# Mutating a minibinder against Immunity protein 50

The target was Immunity protein 50 from Bacillales.

Target sequence: MWYSALERTHFLKNLYNDVPELKNVRIGEFSVQDEGQIVSISFDMPYYADNPPEKWVKQGYNTINVRLDFTAIRELSLKSGSQDFRGNIEINKDESDLLQIEITGTINAFIKAESGFLQSVEGYINGNLF

Starting minibinder: MRRRTIIVFEPENPLVELILRLSEDAVIFPLNIDGEEEIFVIERSRYEAKDLTIRFTREGGRPKPRIVLELVEREED

Folding the sequences together gives this model.
């Protein structure tokens, strides 16, 4: 699973019966912070929670945005497309125990980092689903 | 007071290409914006904080990336 090598995944795993693969997901933000050597990616989950908190139900949320932070960056490349901002996200560890993050789609990115964690999981309303 | 510089790019062509190269003395990232490559060399000795953000948003239904580079200069003695 894409989240297996990440830290702080408990809340995300509770939202779903089975956490979905990240296929053709909307990429919302990509950032680089040089002081901590942190790269952040935010994206929407492919579908809403199976088990949403009551507060999210009361707010009428229909979409989940996830932010991942990767630290101690060794490599980084990113190229965006001209028509859409989507990709498949794969996260694996190599034999040197480094994380390799690959995004393929209308956004292509590669990140090599020493560690990664789930920074936030937030519900919101995506008007395109009405 | 430390100087903060914010640079904003709003390319007309949504194609953005970024490659991060790290060296002992600098962070080097060429950006390809609107078919032109600009090379940003950010010297570690001059800047204590360097934040680059790309938001993948839409305006009027069209893809519109917004690129923000924020720099904080180190104080000199």
């Amino acid at each position: 699973m894409w989240y297996s090598a990440l830290e702080r995944t408990h809340f995300l795993k509770n939202l779903y019966n089975d956490v979905p693969e990240l296929k053709n997901v909307r990429i919302g933000e990509f950032s680089v912070q040089d002081e901590g050597q942190i790269v952040s990616i935010s994206f929407d989950m492919p579908y809403y929670a199976d088990n949403p908190p009551e507060k999210w139900v009361k707010q009428g949320y229909n979409t989940i945005n996830v932010r991942l932070d990767f630290t101690a960056i060794r490599e980084l490349s990113l190229k965006s497309g001209s028509q859409d901002f989507r990709g498949n996200i794969e996260i694996n560890k190599d034999e040197s125990d480094l994380l390799q993050i690959e995004i393929t789609g209308t956004i292509n990115a590669f990140i090599k980092a020493e560690s990664g964690f789930l920074q936030s999981v937030e519900g919101y309303i995506n008007g395109n689903l009405f | 007071m430390r100087r903060r510089t914010i640079i904003v790019f709003e390319p007309e062509n949504p194609l953005v290409e970024l490659i991060l190269r790290l060296s002992e003395d600098a962070v080097i990232f060429p950006l390809n914006i609107d078919g032109e490559e600009e090379i940003f060399v950010i010297e570690r000795s001059r800047y204590e904080a360097k934040d680059l953000t790309i938001r993948f948003t839409r305006e009027g239904g069209r893809p519109k990336p917004r690129i923000v580079l924020e720099l904080v200069e180190r104080e000199e003695d």

All structures and outcomes here were predicted, and nothing was measured.

## I54K

Replacing binder Ile54 with lysine was expected to hurt binding, so the starting design stayed. Ile54, in the binder's fifth strand, made a backbone hydrogen bond with target Phe30. The variant could not be placed reliably on the target, leaving no new contacts to compare. A charged side chain plausibly suited the hydrophobic neighborhood of target Phe30 and Leu78 poorly.

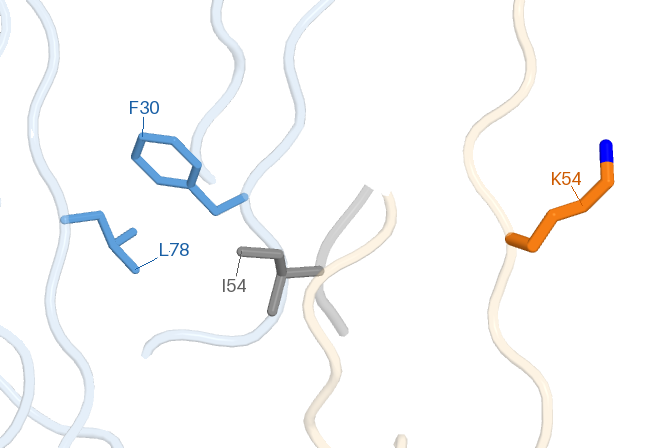
I54K laid onto the earlier design's pose, with the old side chain in gray, the new one in orange, and target Phe30 and Leu78 in blue. In every panel, a dashed line is a polar contact in that particular model; the discussion ignores those that don't recur across predictions.

## P65V

With P65V, predicted affinity rose sharply, and the mutation was carried forward. Pro65, in the binder's sixth strand, had only grazed target Phe85, whereas valine packed against it. Binder Arg58 also gained a hydrogen bond to the backbone of target Gln83, while binder Glu17 and Phe56 lost contact with target Lys79 and Glu29, respectively. Valine may have helped both by covering the aromatic ring and by regularizing the strand, since proline lacks a backbone NH and fits sheets poorly.

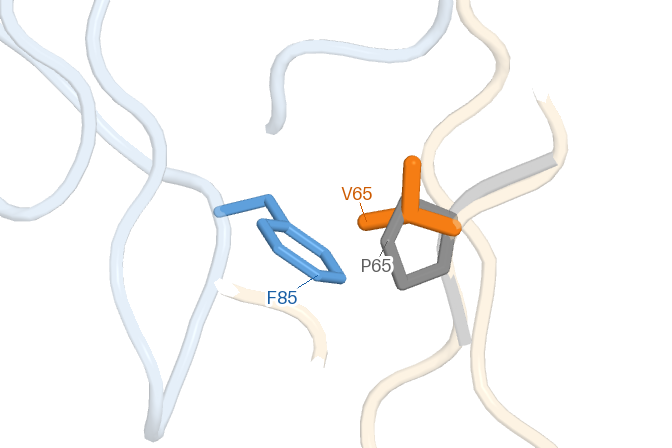
P65V beside target Phe85.

## R58L

R58L left predicted affinity about where it was and was not kept. Arg58, in the binder's fifth strand, had formed a salt bridge with target Asp84 and a hydrogen bond to the backbone of target Gln83. Leucine gave up both and simply rested against Asp84. Those polar bonds may have been worth little overall, as often happens where water competes for them.

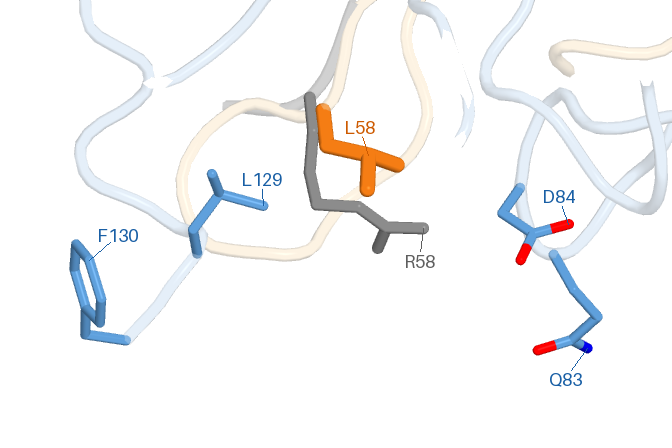
R58L with target Gln83, Asp84, Leu129 and Phe130.

## I54W

The I54W variant was predicted to bind far more weakly than the best design so far and was discarded. Tryptophan kept isoleucine's backbone bond and packing with target Phe30, and also reached target Leu78. Elsewhere, though, binder Phe56 lost its own contact with Leu78, and binder Leu15 and Phe29 came away from target Ser82 and Val32. The bulky ring probably made room for itself at its neighbors' expense.

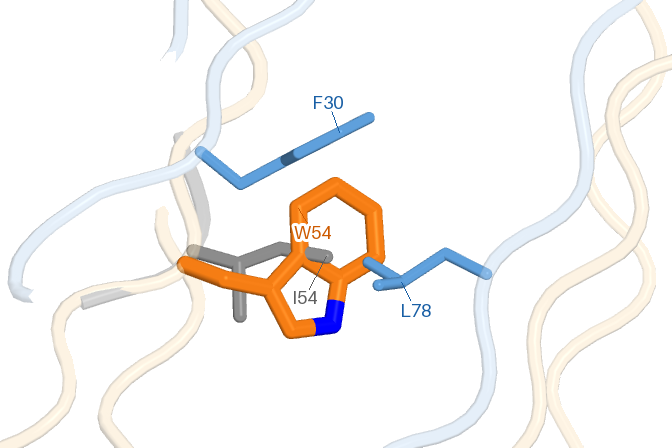
I54W next to target Phe30 and Leu78.

## D51E

D51E was computed to be favorable and joined P65V in the best design so far. Both aspartate and glutamate at this fifth-strand position lay against target Gln33. The differences appeared elsewhere: the backbone of binder Ala49 gained a hydrogen bond to target Glu35, and binder Glu17 regained contact with target Lys79, although binder Glu48 came close to the like charge of Glu35. Glutamate generally suits strands better than aspartate, which may have helped this stretch settle against the target.

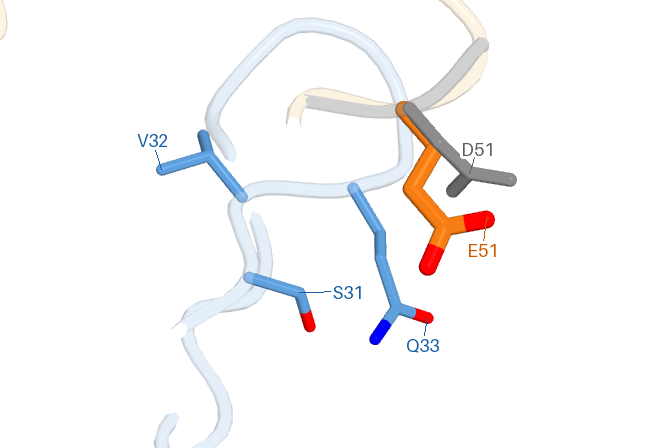
D51E alongside target Ser31, Val32 and Gln33.

## E70A

Predicted affinity fell with E70A, so the glutamate stayed. Position 70, in the binder's sixth strand, had no consistent contact with the target as either residue, and the contacts did not explain the result. An effect on the binder's own fold was one possibility.

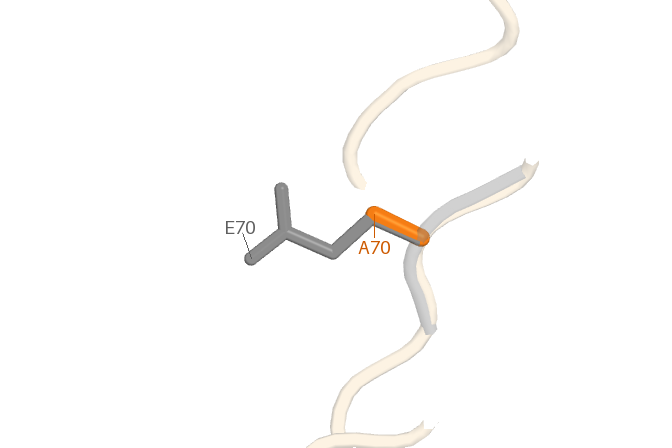
E70A, with no target residue near enough to be drawn.

## F56I

F56I was expected to hurt binding badly and was rejected. Phe56, in the binder's fifth strand, had nestled among target Ile27, Gly28, Phe30, Leu78, Ser80, Phe85 and Ile107 while its backbone paired with Gly28. No dependable bound arrangement emerged for the variant. Isoleucine is also hydrophobic, but it is smaller and branches at the beta carbon, right beside the backbone, so shape was the likelier problem.

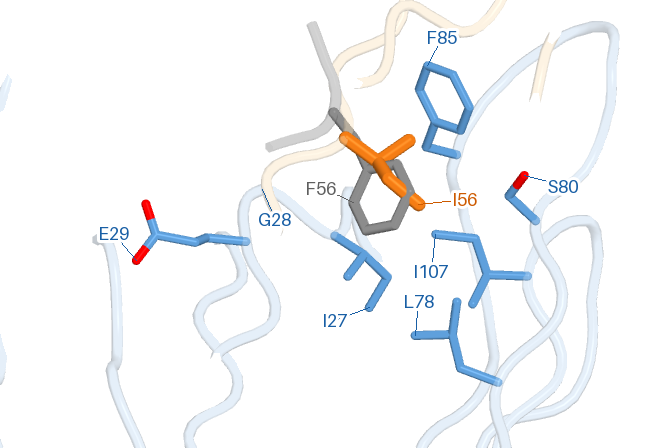
F56I laid onto the earlier design's pose, among target residues including Ile27, Leu78, Phe85 and Ile107.

## L52V

Shortening binder Leu52 to valine was computed to be strongly unfavorable, and leucine was retained. The backbone hydrogen bond from this fifth-strand position to target Val32 survived. However, binder Phe29 lost contact with Val32, and binder Ala49 lost its hydrogen bond to target Glu35. This suggested that leucine's side chain helped hold neighboring parts of the binder in place.

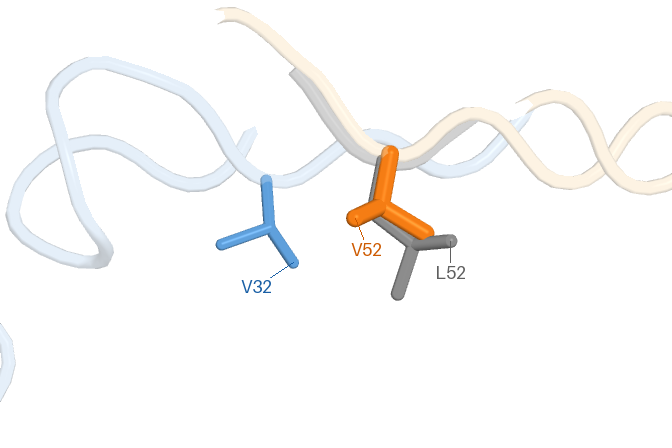
L52V opposite target Val32.

## P30L

The P30L variant was predicted to bind more tightly and became the best design so far, alongside P65V and D51E. Neither proline nor leucine at this position in the binder's third strand made lasting contact with the target. Binder Leu20 lost contact with target Gly36, and binder Phe56 with target Leu78, so the contacts offered no explanation for the gain. Removing a proline from a strand may have improved the binder's own sheet.

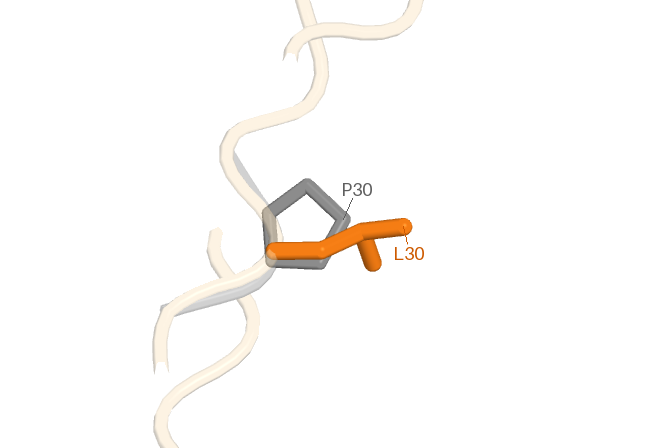
P30L, with no target residue within drawing distance.

## P14Q

P14Q made no appreciable difference to predicted affinity and was not adopted. Pro14, in a binder loop, hydrogen-bonded through its backbone to target Ser80 and touched target Ser82 and Phe85. Glutamine kept the serine contacts but left Phe85, which binder Val65 now engaged more steadily. Binder Leu15 also lost contact with target Gly81. These shifts may have roughly canceled.

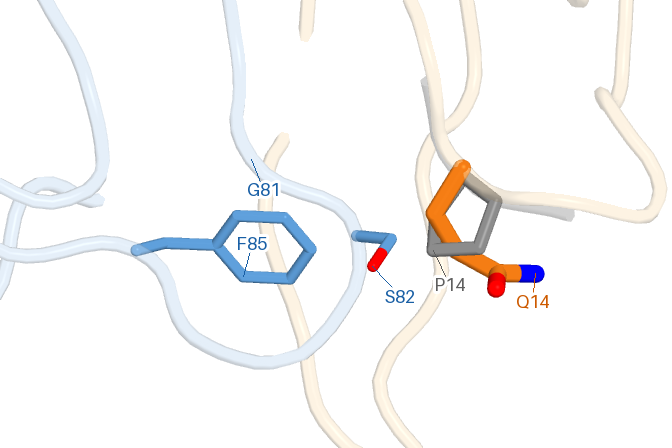
P14Q near target Gly81, Ser82 and Phe85.

## E48R

Predicted affinity fell steeply with E48R, and the mutation was dropped. Glu48, in the binder's fifth strand, had leaned against target Glu35. Arginine kept that contact and added a salt bridge, but binder Ala49 lost a backbone hydrogen bond to the same glutamate. Binder Phe56 and Leu15 also lost their packing with target Phe30 and Ser82. The new charge pair apparently could not make up for a disturbed fit along the interface.

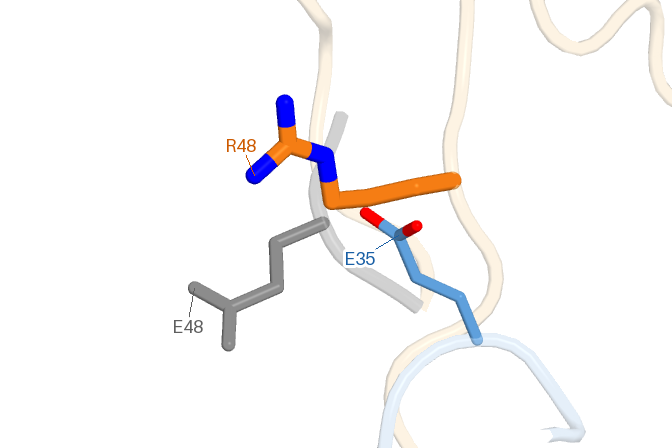
E48R beside target Glu35.

## R58E

Reversing the charge at binder position 58 with R58E was computed to be roughly neutral, so arginine stayed. Glutamate lost the bonds to target Gln83 and Asp84 and only brushed target Asn128. Together with R58L, this implied that the arginine's salt bridge added little to predicted affinity.

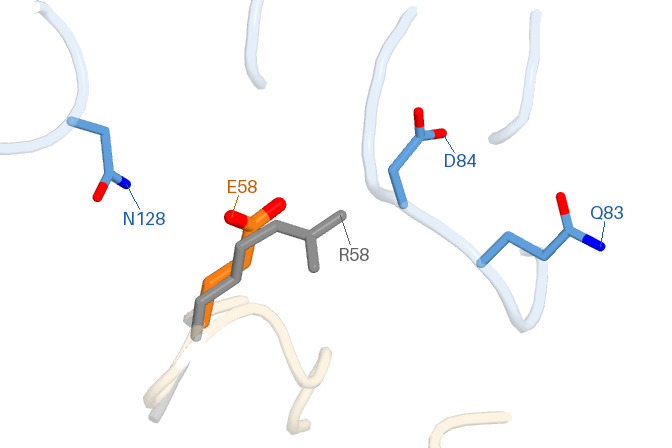
R58E with target Gln83, Asp84 and Asn128.

## I54N

I54N was predicted to weaken binding greatly and was not kept. Asparagine preserved the backbone pairing with target Phe30, packed against that residue and added a hydrogen bond to its backbone. Further along the strand, however, binder Glu48 and Ala49 lost their hold on target Glu35. Taken with lysine and tryptophan, the result pointed to a need for a nonpolar side chain of moderate size at position 54.

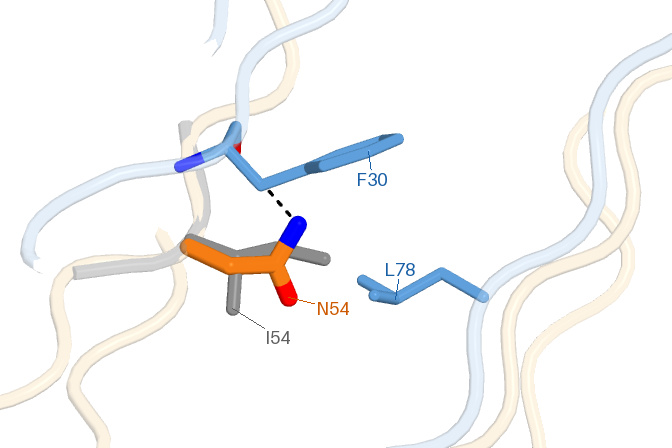
I54N next to target Phe30 and Leu78.

## T57V

With T57V, predicted affinity was essentially unchanged, and the best design so far stood. Threonine and valine have similar shapes, and at this position in the binder's fifth strand each made only glancing contact with target Phe85. The threonine hydroxyl seemed to matter little.

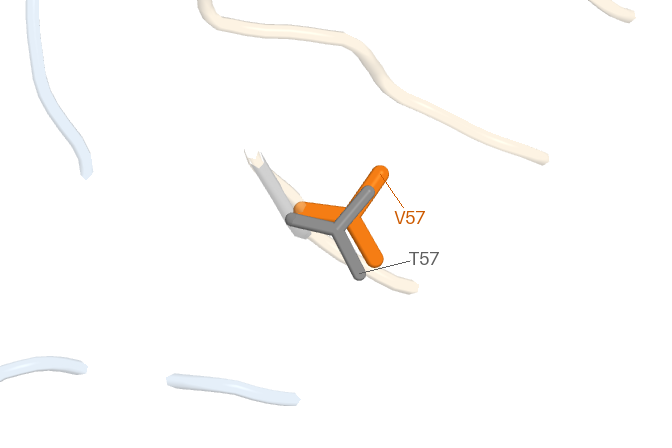
T57V, with no target residue close enough to be shown.

## L52I

The L52I variant was predicted to bind more weakly and was set aside. Isoleucine kept the backbone bond to target Val32 and added packing against it, while binder Lys50 gained a salt bridge with target Glu35. In exchange, binder Glu48 lost its contact with Glu35, and binder Ala49 its hydrogen bonds there. As with valine, a beta-branched side chain at position 52 appeared to unsettle this end of the strand.

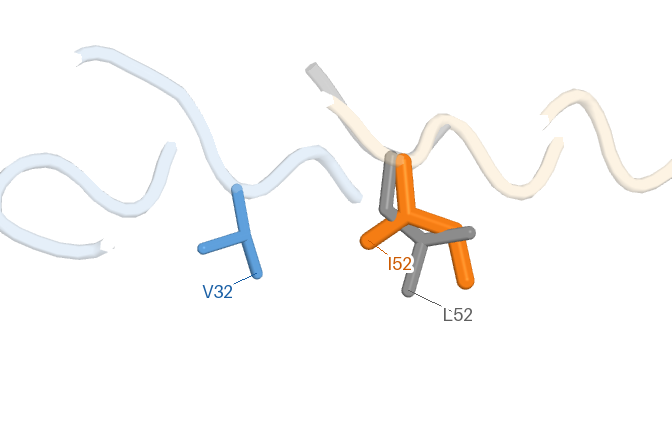
L52I opposite target Val32.

## F56V

F56V brought a large fall in predicted affinity and was rejected. Valine held on to the backbone bond with target Gly28 and still touched Gly28 and target Phe85, but it no longer reached target Ile27, Phe30, Ser80 or Ile107. Binder Glu48 and Ala49 also lost contacts with target Glu35, and binder Arg58 moved near the like charge of target Arg26. Valine was probably too short to fill the hydrophobic site, and a new salt bridge between binder Glu17 and target Lys79 did not compensate.

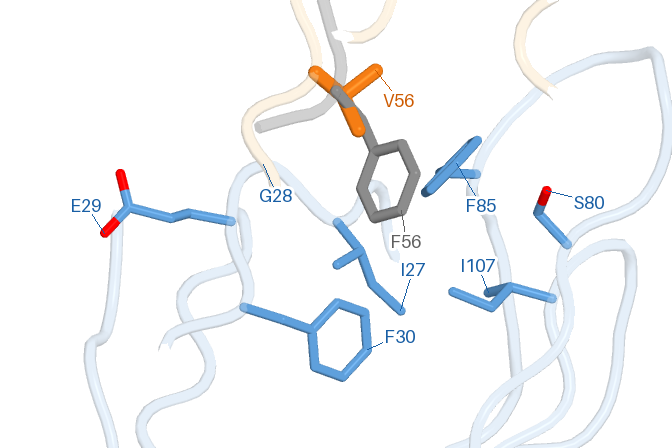
F56V among target residues including Ile27, Gly28, Phe30, Phe85 and Ile107.

## F56L

F56L was predicted to bind about as tightly as the best design so far, which kept its phenylalanine. Leucine retained the backbone bond to target Gly28 and the packing with target Ile27, Gly28, Phe30 and Phe85, though not with Ser80 or Ile107. Binder Ile54 and Val65 picked up contacts with target Leu78 and Phe85, respectively. Like phenylalanine, leucine branches one carbon further from the backbone than isoleucine and valine do, which may be why it was tolerated.

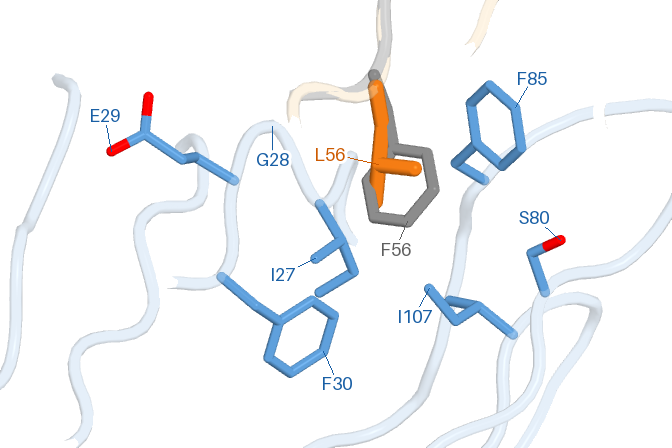
F56L surrounded by target residues including Ile27, Gly28, Phe30 and Phe85.

## P30L+D51E+P65V

The best design overall carried P30L+D51E+P65V. It was predicted to bind far more tightly than the starting design, and its interface was modelled with confidence.

Final sequence: MRRRTIIVFEPENPLVELILRLSEDAVIFLLNIDGEEEIFVIERSRYEAKELTIRFTREGGRPKVRIVLELVEREED

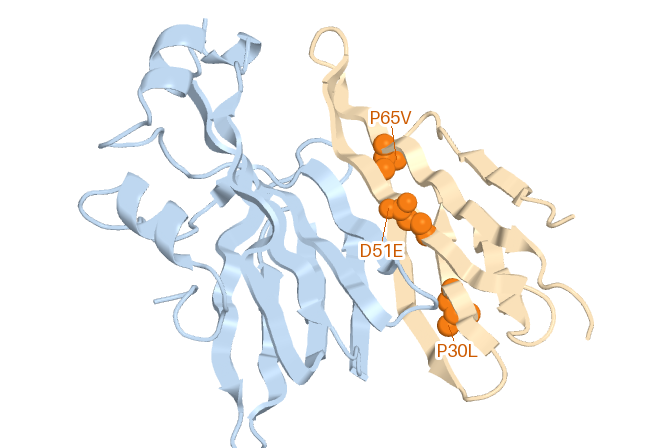
The whole final complex, with the target in pale blue, the binder in pale orange and the side chains of P30L+D51E+P65V as orange spheres.

## What this target wants from a binder

The predictions favored a binder that paired its backbone with two target strands. Binder Val16, Leu18 and Leu20 ran along target Ser80, Leu78 and Leu76, while binder Leu52, Ile54 and Phe56 ran along target Val32, Phe30 and Gly28. Binder Lys50 and Ala49 extended the latter pairing to target Asp34 and Glu35. Hydrogen bonding from Ala49 to Glu35 appeared with D51E and was reduced or lost in several unfavorable variants, so it looked worth protecting, although no variant tested it alone.

Among binder side chains, the predictions favored phenylalanine or leucine at 56, reaching target Ile27, Phe30 and Phe85, along with a medium-sized hydrophobic isoleucine at 54 and leucine at 52. They also favored residues better suited to strands: valine over proline at 65, leucine over proline at 30 and glutamate over aspartate at 51. P65V gave the largest predicted gain, but its contact with target Phe85 came and went in later models, so some of the benefit may have lain in the backbone. Binder positions 14, 57 and 58 tolerated the mutations tried.

The predictions argued against valine or isoleucine at binder positions 52 and 56, against charged, polar or very bulky residues at 54, and against alanine at 70. They also disfavored arginine at 48, where a new salt bridge came at the cost of backbone hydrogen bonding and hydrophobic packing.